# Nanobody variants against the UPF0102 protein Dform_00988

The target, Dform_00988: MNKQQTGRLAEVIAREYLEKEGFRIKTTNWRCRESEIDIIAEQNGETVFVEVRAKSSAEFGSPAESVTRCKQEKLIAAAERYVSESADPAMLWRIDFIGIEFTASGPRLDHIPNAVDAIE

The starting nanobody: DVQLVESGGGLVQPGGSLRLSCAASGFTDGIKVMGWFRQAPGKEREFIGAIHVPYGIPWYAYSEKGRFTISRDNSKNTLYLQMNSLRPEDTAVYYCAAFEQIKGTKELTGYWGQGTLVTVSS

The two are predicted to dock like this:
Amino acid sequence: MNKQQTGRLAEVIAREYLEKEGFRIKTTNWRCRESEIDIIAEQNGETVFVEVRAKSSAEFGSPAESVTRCKQEKLIAAAERYVSESADPAMLWRIDFIGIEFTASGPRLDHIPNAVDAIE
Amino acid sequence: DVQLVESGGGLVQPGGSLRLSCAASGFTDGIKVMGWFRQAPGKEREFIGAIHVPYGIPWYAYSEKGRFTISRDNSKNTLYLQMNSLRPEDTAVYYCAAFEQIKGTKELTGYWGQGTLVTVSS
Repeated sequence: MNKQQTGRLAEVIAREYLEKEGFRIKTTNWRCRESEIDIIAEQNGETVFVEVRAKSSAEFGSPAESVTRCKQEKLIAAAERYVSESADPAMLWRIDFIGIEFTASGPRLDHIPNAVDAIE
Repeated sequence: DVQLVESGGGLVQPGGSLRLSCAASGFTDGIKVMGWFRQAPGKEREFIGAIHVPYGIPWYAYSEKGRFTISRDNSKNTLYLQMNSLRPEDTAVYYCAAFEQIKGTKELTGYWGQGTLVTVSS
């Protein structure tokens, strides 16, 4: 299985979920020197940076599937870069995680809002 | 109404190949994923793989081990499962499913075919 293709399907499912839930998608696969942000969306005037993970159906919830602190720090840096380049650098923002897993009954989303605490 | 009809099942020798088809109709705009599942006698239903409708982006179960290929004919709304190097343990009823995103839910709503039997015999 091509891991890149699995991640792409998970990202599409997550984007469609966010749209259905009323988020407005601003861009996808935004890249900067620090990292890449899978989805940038807006909800209720807040910018939401979304990290999407495809979960293994063999070992759901394993520690190996946790977002590392290093990855969290890179996401924060990328979010801050996006904000600094925007027309509204005082925008409210947060980072969410979405995990996608195929179970015996089909695909399941695990949406964790505010999954990464930004620096105070 | 969403309808899914599997076909192409049958008896095949070990090492053989078989191509399953799933004719789909009645889809709403909310149906974004189609997939293949199977259930061997006395076992839990098992995910094989899925594909995005209409972009064709596939996702295979980790345990699939590269013997199966999912594809879709967008013009005919037909999902395929190409199965190669079949083994007796692949004997199962194979199900086609389609999944719809519903606001306020974290699980996509599934529509299921009635299944087609694959028997790998020797």

Numbering is sequential along each chain, not by an antibody scheme. The site combines a helical face of the target, Gln5 to Glu21, with the strands and loop from Ile100 to His111 and a patch around Ala54. The binder's CDR2 lies near target Leu9 and Phe102, its CDR3 reaches Tyr17 and Pro107, and its framework covers the Ala104 loop. All structures and effects here are computed, not measured. Each variant is built on and compared with the template, the best design so far.

1. We change binder lysine 32 to histidine and isoleucine 57 to valine. The lysine rests against target Glu16, the isoleucine against Arg8 and Leu9. Introducing both is predicted to lower binding sharply. No reliable pose emerges, so lost packing from the shorter valine is only a guess.

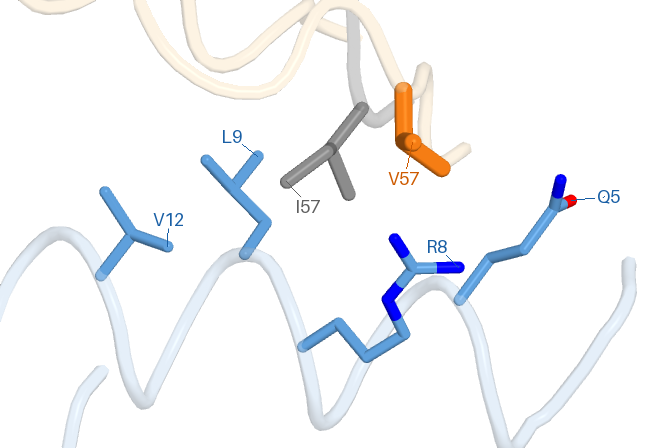
Isoleucine 57 to valine, overlaid on the template's pose near target Arg8 and Leu9, with the old side chain gray, the new orange and the target blue. Here and below, any dashes link polar atoms that lie close in one sampled model; the text follows the consensus of the predictions, so the two can differ.

2. Proline 58, with no steady target contact, goes to threonine, and lysine 103, against target Lys20, goes to proline. The pair greatly decreases predicted affinity. The binder's placement becomes uncertain, and either change could alter a loop's shape.

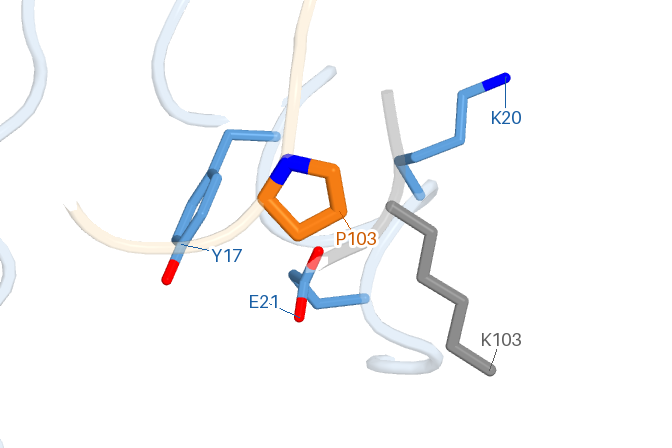
Lysine 103 to proline, overlaid on the template's pose near target Tyr17, Lys20 and Glu21.

3. The same proline 58 goes to serine, alone. Predicted affinity turns out lower, with no dependable pose. The ring may help hold CDR2 in shape, with serine offering too little in exchange.

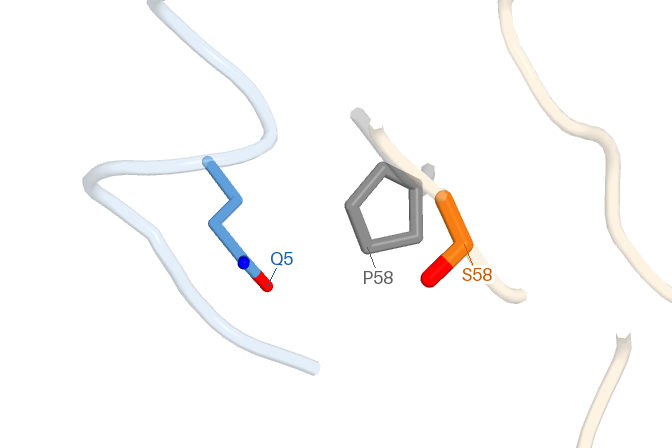
Proline 58 to serine, beside target Gln5.

4. Phenylalanine 99, lying on target Gly106 and Pro107, goes to tyrosine. This variant is predicted to bind far worse. There is no trustworthy pose, but only a hydroxyl has been added, so I suspect it lacks room or a hydrogen-bond partner.

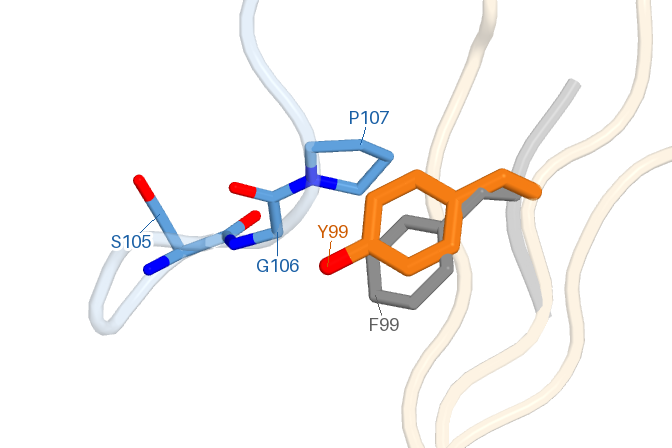
Phenylalanine 99 to tyrosine, overlaid on the template's pose near target Gly106 and Pro107.

5. We change tyrosine 55 to arginine and leucine 108 to valine. The tyrosine touches target Val12, while the leucine meets Pro107 through packing and a backbone hydrogen bond. Introducing both is expected to lower binding severely. Without a settled pose, I cannot apportion the loss.

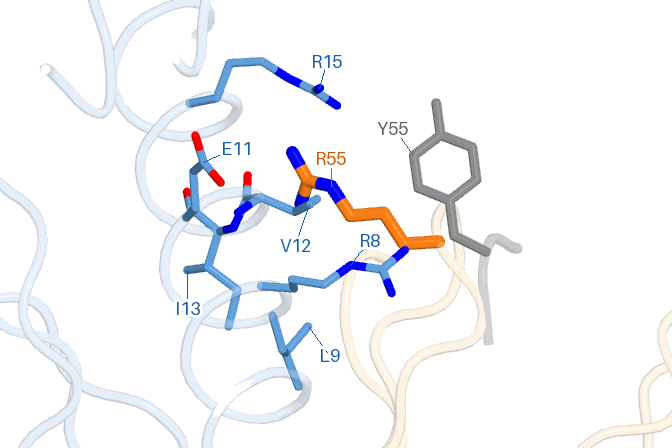
Tyrosine 55 to arginine, overlaid on the template's pose near target Arg8, Val12 and Arg15.

6. Lysine 106, whose backbone hydrogen-bonds to that of target Leu109, goes to threonine. The change increases predicted affinity and enters the template. Threonine keeps the bond and also packs against Leu109, probably because a short, beta-branched side chain sits well beside a strand.

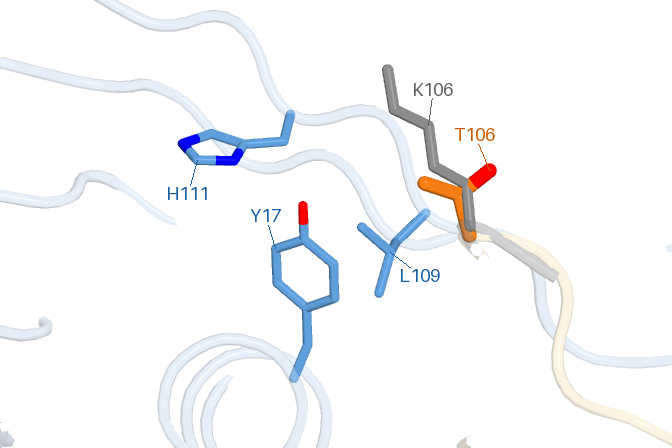
Lysine 106 to threonine, near target Tyr17, Leu109 and His111.

7. Isoleucine 57, on target Arg8 and Leu9, goes to leucine, and leucine 108, on target Pro107, goes to phenylalanine. Computed affinity comes out higher, and both carry forward. Leu57 also reaches target Val12, while Phe108 covers Pro107 without the backbone bond. Binder Gln101 shifts toward target Lys20, which gains a salt bridge from binder Glu100. Better nonpolar fit may reseat the loops, though neither change is isolated.

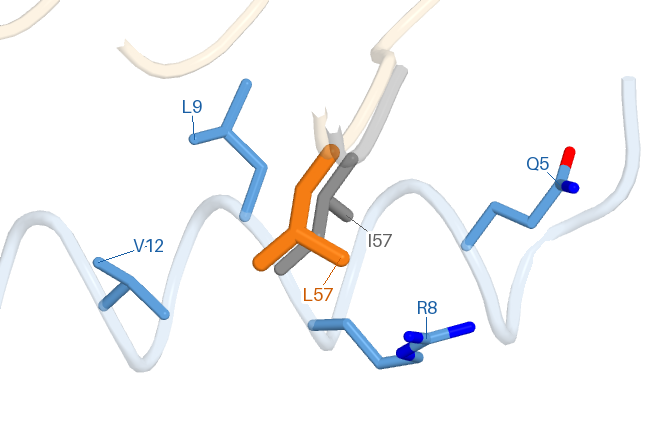
Isoleucine 57 to leucine, near target Arg8, Leu9 and Val12.

8. We change proline 54 to arginine and proline 58 to threonine. The first has no steady contact, and the second only grazes target Gln5, Thr6 and Leu9. The variant is predicted to bind better and becomes the template. Arg54 finds no steady partner, but Thr58 hydrogen-bonds to Gln5 through side chain and backbone, and pairs with the Thr6 backbone. Those bonds plausibly help, although Arg54 could contribute indirectly.

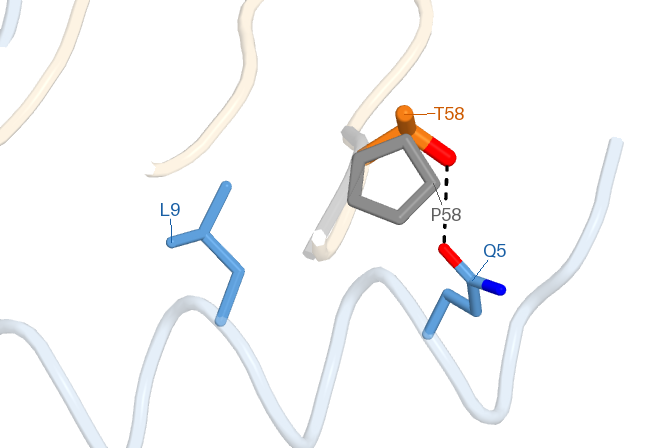
Proline 58 to threonine, near target Gln5 and Leu9.

9. Phenylalanine 99, on target Gly106 and Pro107, goes to valine, and glutamine 101, which touches target Tyr17 and hydrogen-bonds to Lys20 and Glu21, goes to tryptophan. Introducing them is predicted to lower binding drastically. No clear pose remains; a cavity at 99 or crowding at 101 could be responsible.

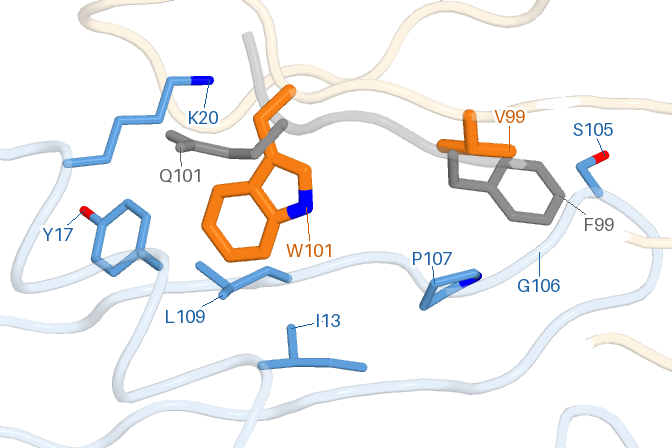
Phenylalanine 99 to valine and glutamine 101 to tryptophan, near target Tyr17, Lys20 and Pro107.

10. Threonine 58, bonded to target Gln5 and Thr6, goes to glutamine. Tryptophan 59, nestled among target Thr6, Leu9, Ala10, Ala54 and Ile100 to Phe102, goes to leucine. Together they decrease modelled affinity. Gln58 merely brushes Gln5, and Leu59 retains only Thr6 and Phe102, apparently too small to span helix and strands as the indole does.

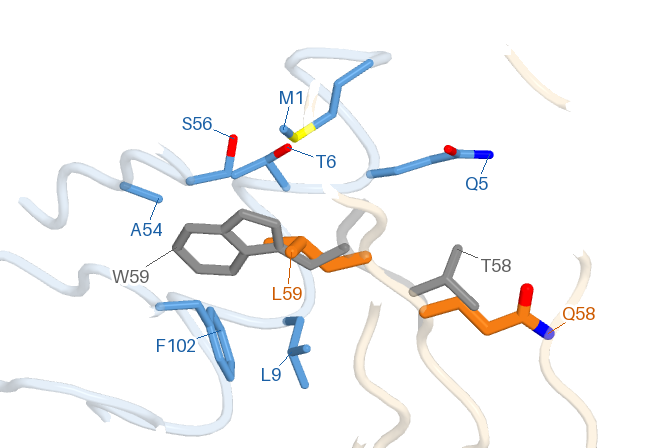
Threonine 58 to glutamine and tryptophan 59 to leucine, near target Gln5, Thr6 and Phe102.

11. We change glutamine 101 to methionine and lysine 103 to proline, both at positions touching target Lys20. Predicted affinity is essentially unchanged, and the template stays. Met101 lies against target Glu16, Tyr17 and Lys20, perhaps offsetting lost polar bonds, and Pro103 still meets Lys20. Thr58 and Pro103 coexist here, so the result of variant 2 seems to depend on context.

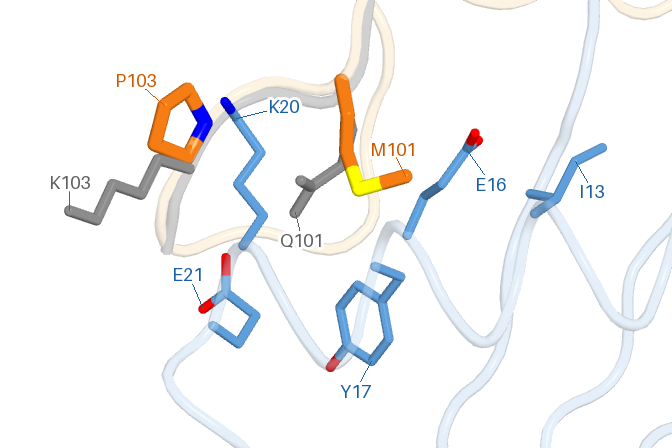
Glutamine 101 to methionine and lysine 103 to proline, near target Tyr17 and Lys20.

12. Lysine 32, against target Glu16, goes to histidine alone. The variant is predicted to bind about as well and is not kept. His32 hydrogen-bonds to Glu16, while binder Thr58 loses its backbone bond to target Thr6, possibly an even trade.

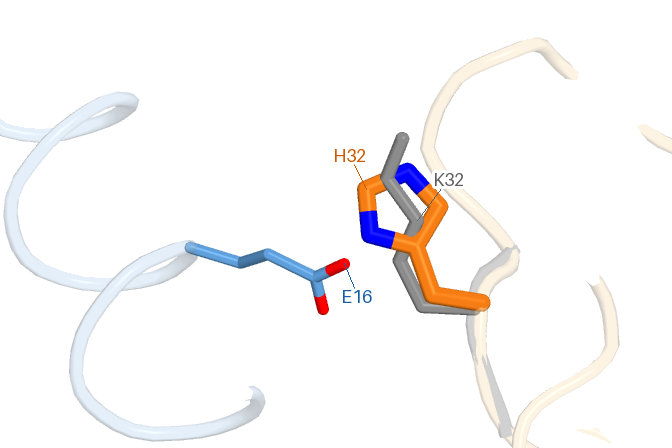
Lysine 32 to histidine, beside target Glu16.

13. Histidine 52, which touches target Leu9 and Val12 and hydrogen-bonds to Glu16, goes to phenylalanine. Threonine 106, against target Tyr17 and Leu109, goes to tryptophan. Introducing both is expected to lower binding steeply, and no pose is convincing. Phenylalanine cannot make histidine's bond and tryptophan may be too bulky, so either could be at fault.

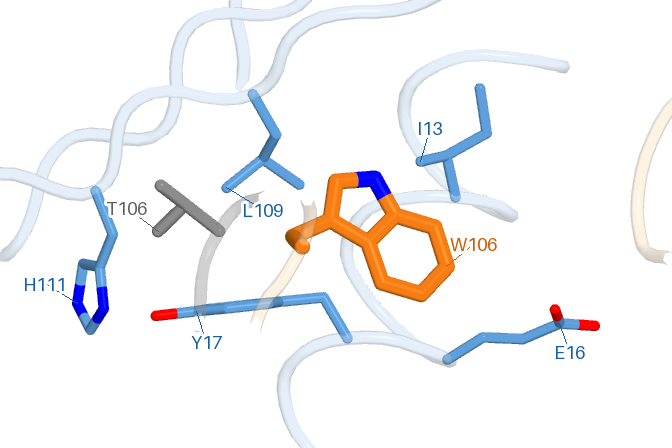
Threonine 106 to tryptophan, near target Tyr17, Leu109 and His111.

14. Leucine 57, on target Arg8 and Leu9, goes to aspartate, and threonine 105, skimming target Tyr17 and Glu21, goes to methionine. The changes decrease predicted affinity. Both positions keep their neighbours, but polar links to target Arg15 and Lys20 disappear elsewhere. A carboxylate against Leu9 is probably costly, even with Arg8 nearby.

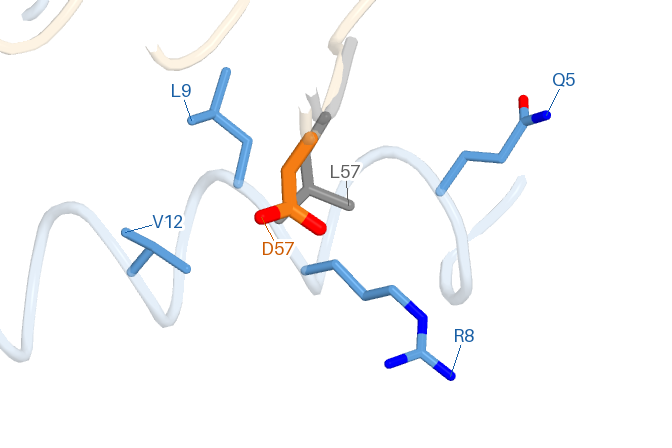
Leucine 57 to aspartate, near target Arg8 and Leu9.

15. Lysine 32, against target Glu16, goes to arginine. Computed affinity turns out about the same, leaving the template in place. Arginine forms a salt bridge with Glu16, which may only repay the cost of shedding water.

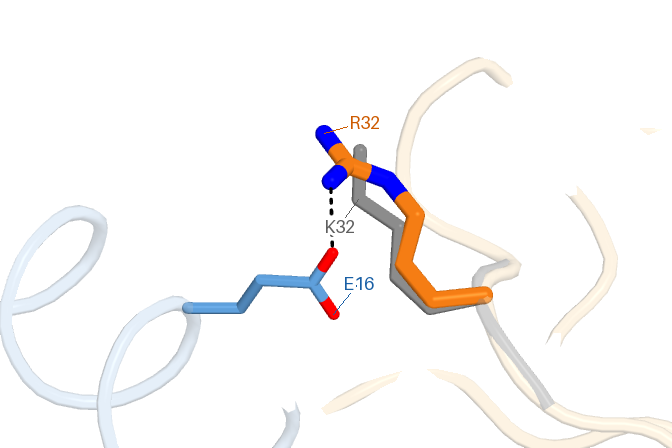
Lysine 32 to arginine, beside target Glu16.

16. Glycine 30, without a steady contact, goes to serine, and tyrosine 55, touching target Val12 and hydrogen-bonded to Arg15, goes to glutamate. The variant is modelled to bind about as well and is not retained. Ser30 grazes target Lys20, while Glu55 keeps Val12 and forms a salt bridge with Arg15. Lost bonds to target Thr6 and Lys20 may cancel that gain.

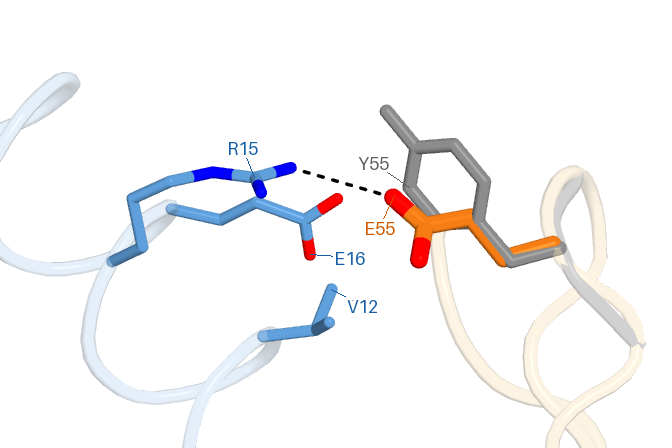
Tyrosine 55 to glutamate, near target Val12 and Arg15.

17. Glycine 104, whose backbone hydrogen-bonds to target Glu21, goes to alanine, and phenylalanine 108, on target Pro107, goes to leucine. Introducing both is predicted to lower binding. Ala104 trades its bond for packing against target Tyr17 and Glu21, and Leu108 regains the backbone bond to Pro107. Binder Glu100 and Gln101 lose their bonds to target Lys20, suggesting a less favorable seating of CDR3.

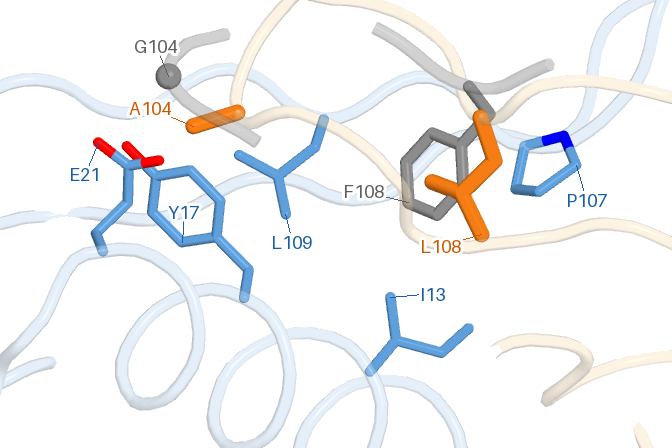
Glycine 104 to alanine and phenylalanine 108 to leucine, near target Tyr17, Glu21 and Pro107.

18. Valine 33, against target Ile13 and Phe102, goes to alanine, and threonine 58, bonded to target Gln5 and Thr6, goes to valine. The pair greatly decreases predicted affinity. Ala33 loses steady contact, and Val58, similar to threonine in shape but lacking its hydroxyl, makes no hydrogen bonds to the target. Both losses may matter.

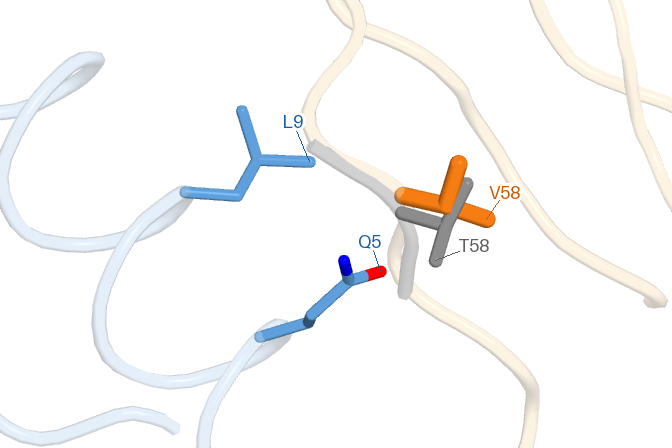
Threonine 58 to valine, near target Gln5 and Leu9.

The best design is variant 8, predicted to bind far better than the start. It carries Arg54, Leu57, Thr58, Thr106 and Phe108: DVQLVESGGGLVQPGGSLRLSCAASGFTDGIKVMGWFRQAPGKEREFIGAIHVRYGLTWYAYSEKGRFTISRDNSKNTLYLQMNSLRPEDTAVYYCAAFEQIKGTTEFTGYWGQGTLVTVSS

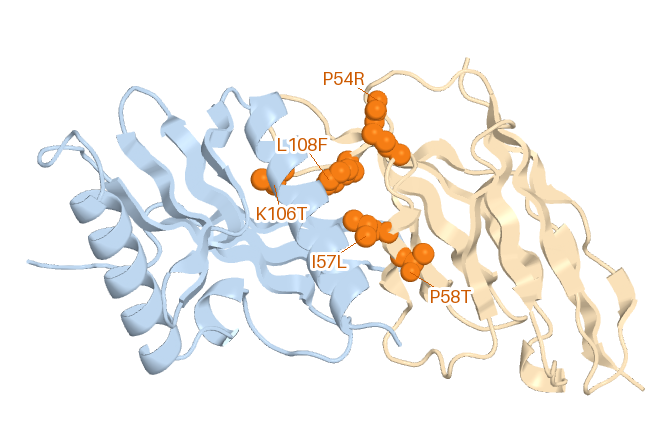
The final complex, with the target pale blue, the binder pale orange and side chains that differ from the start as orange spheres.

For this target, the predictions favor a nonpolar core: binder Trp59 and Val33 around target Phe102, Leu57 against target Leu9, and Phe99 and Phe108 on target Pro107. Around it they favor compact hydrogen-bonding residues, with binder Thr58 at target Gln5, His52 at Glu16, Gly104 at Glu21 and Thr106 at Leu109. Single changes support Phe99 and Thr106, while the other preferences rest on paired changes.

Binder positions 32 and 55 accept some other polar side chains, but new salt bridges there bring no predicted gain. The predictions argue against a hydroxyl on the ring at 99 and, less certainly, against smaller side chains at 33, 59 or 99, a negative charge at 57, and tryptophan at 101 or 106.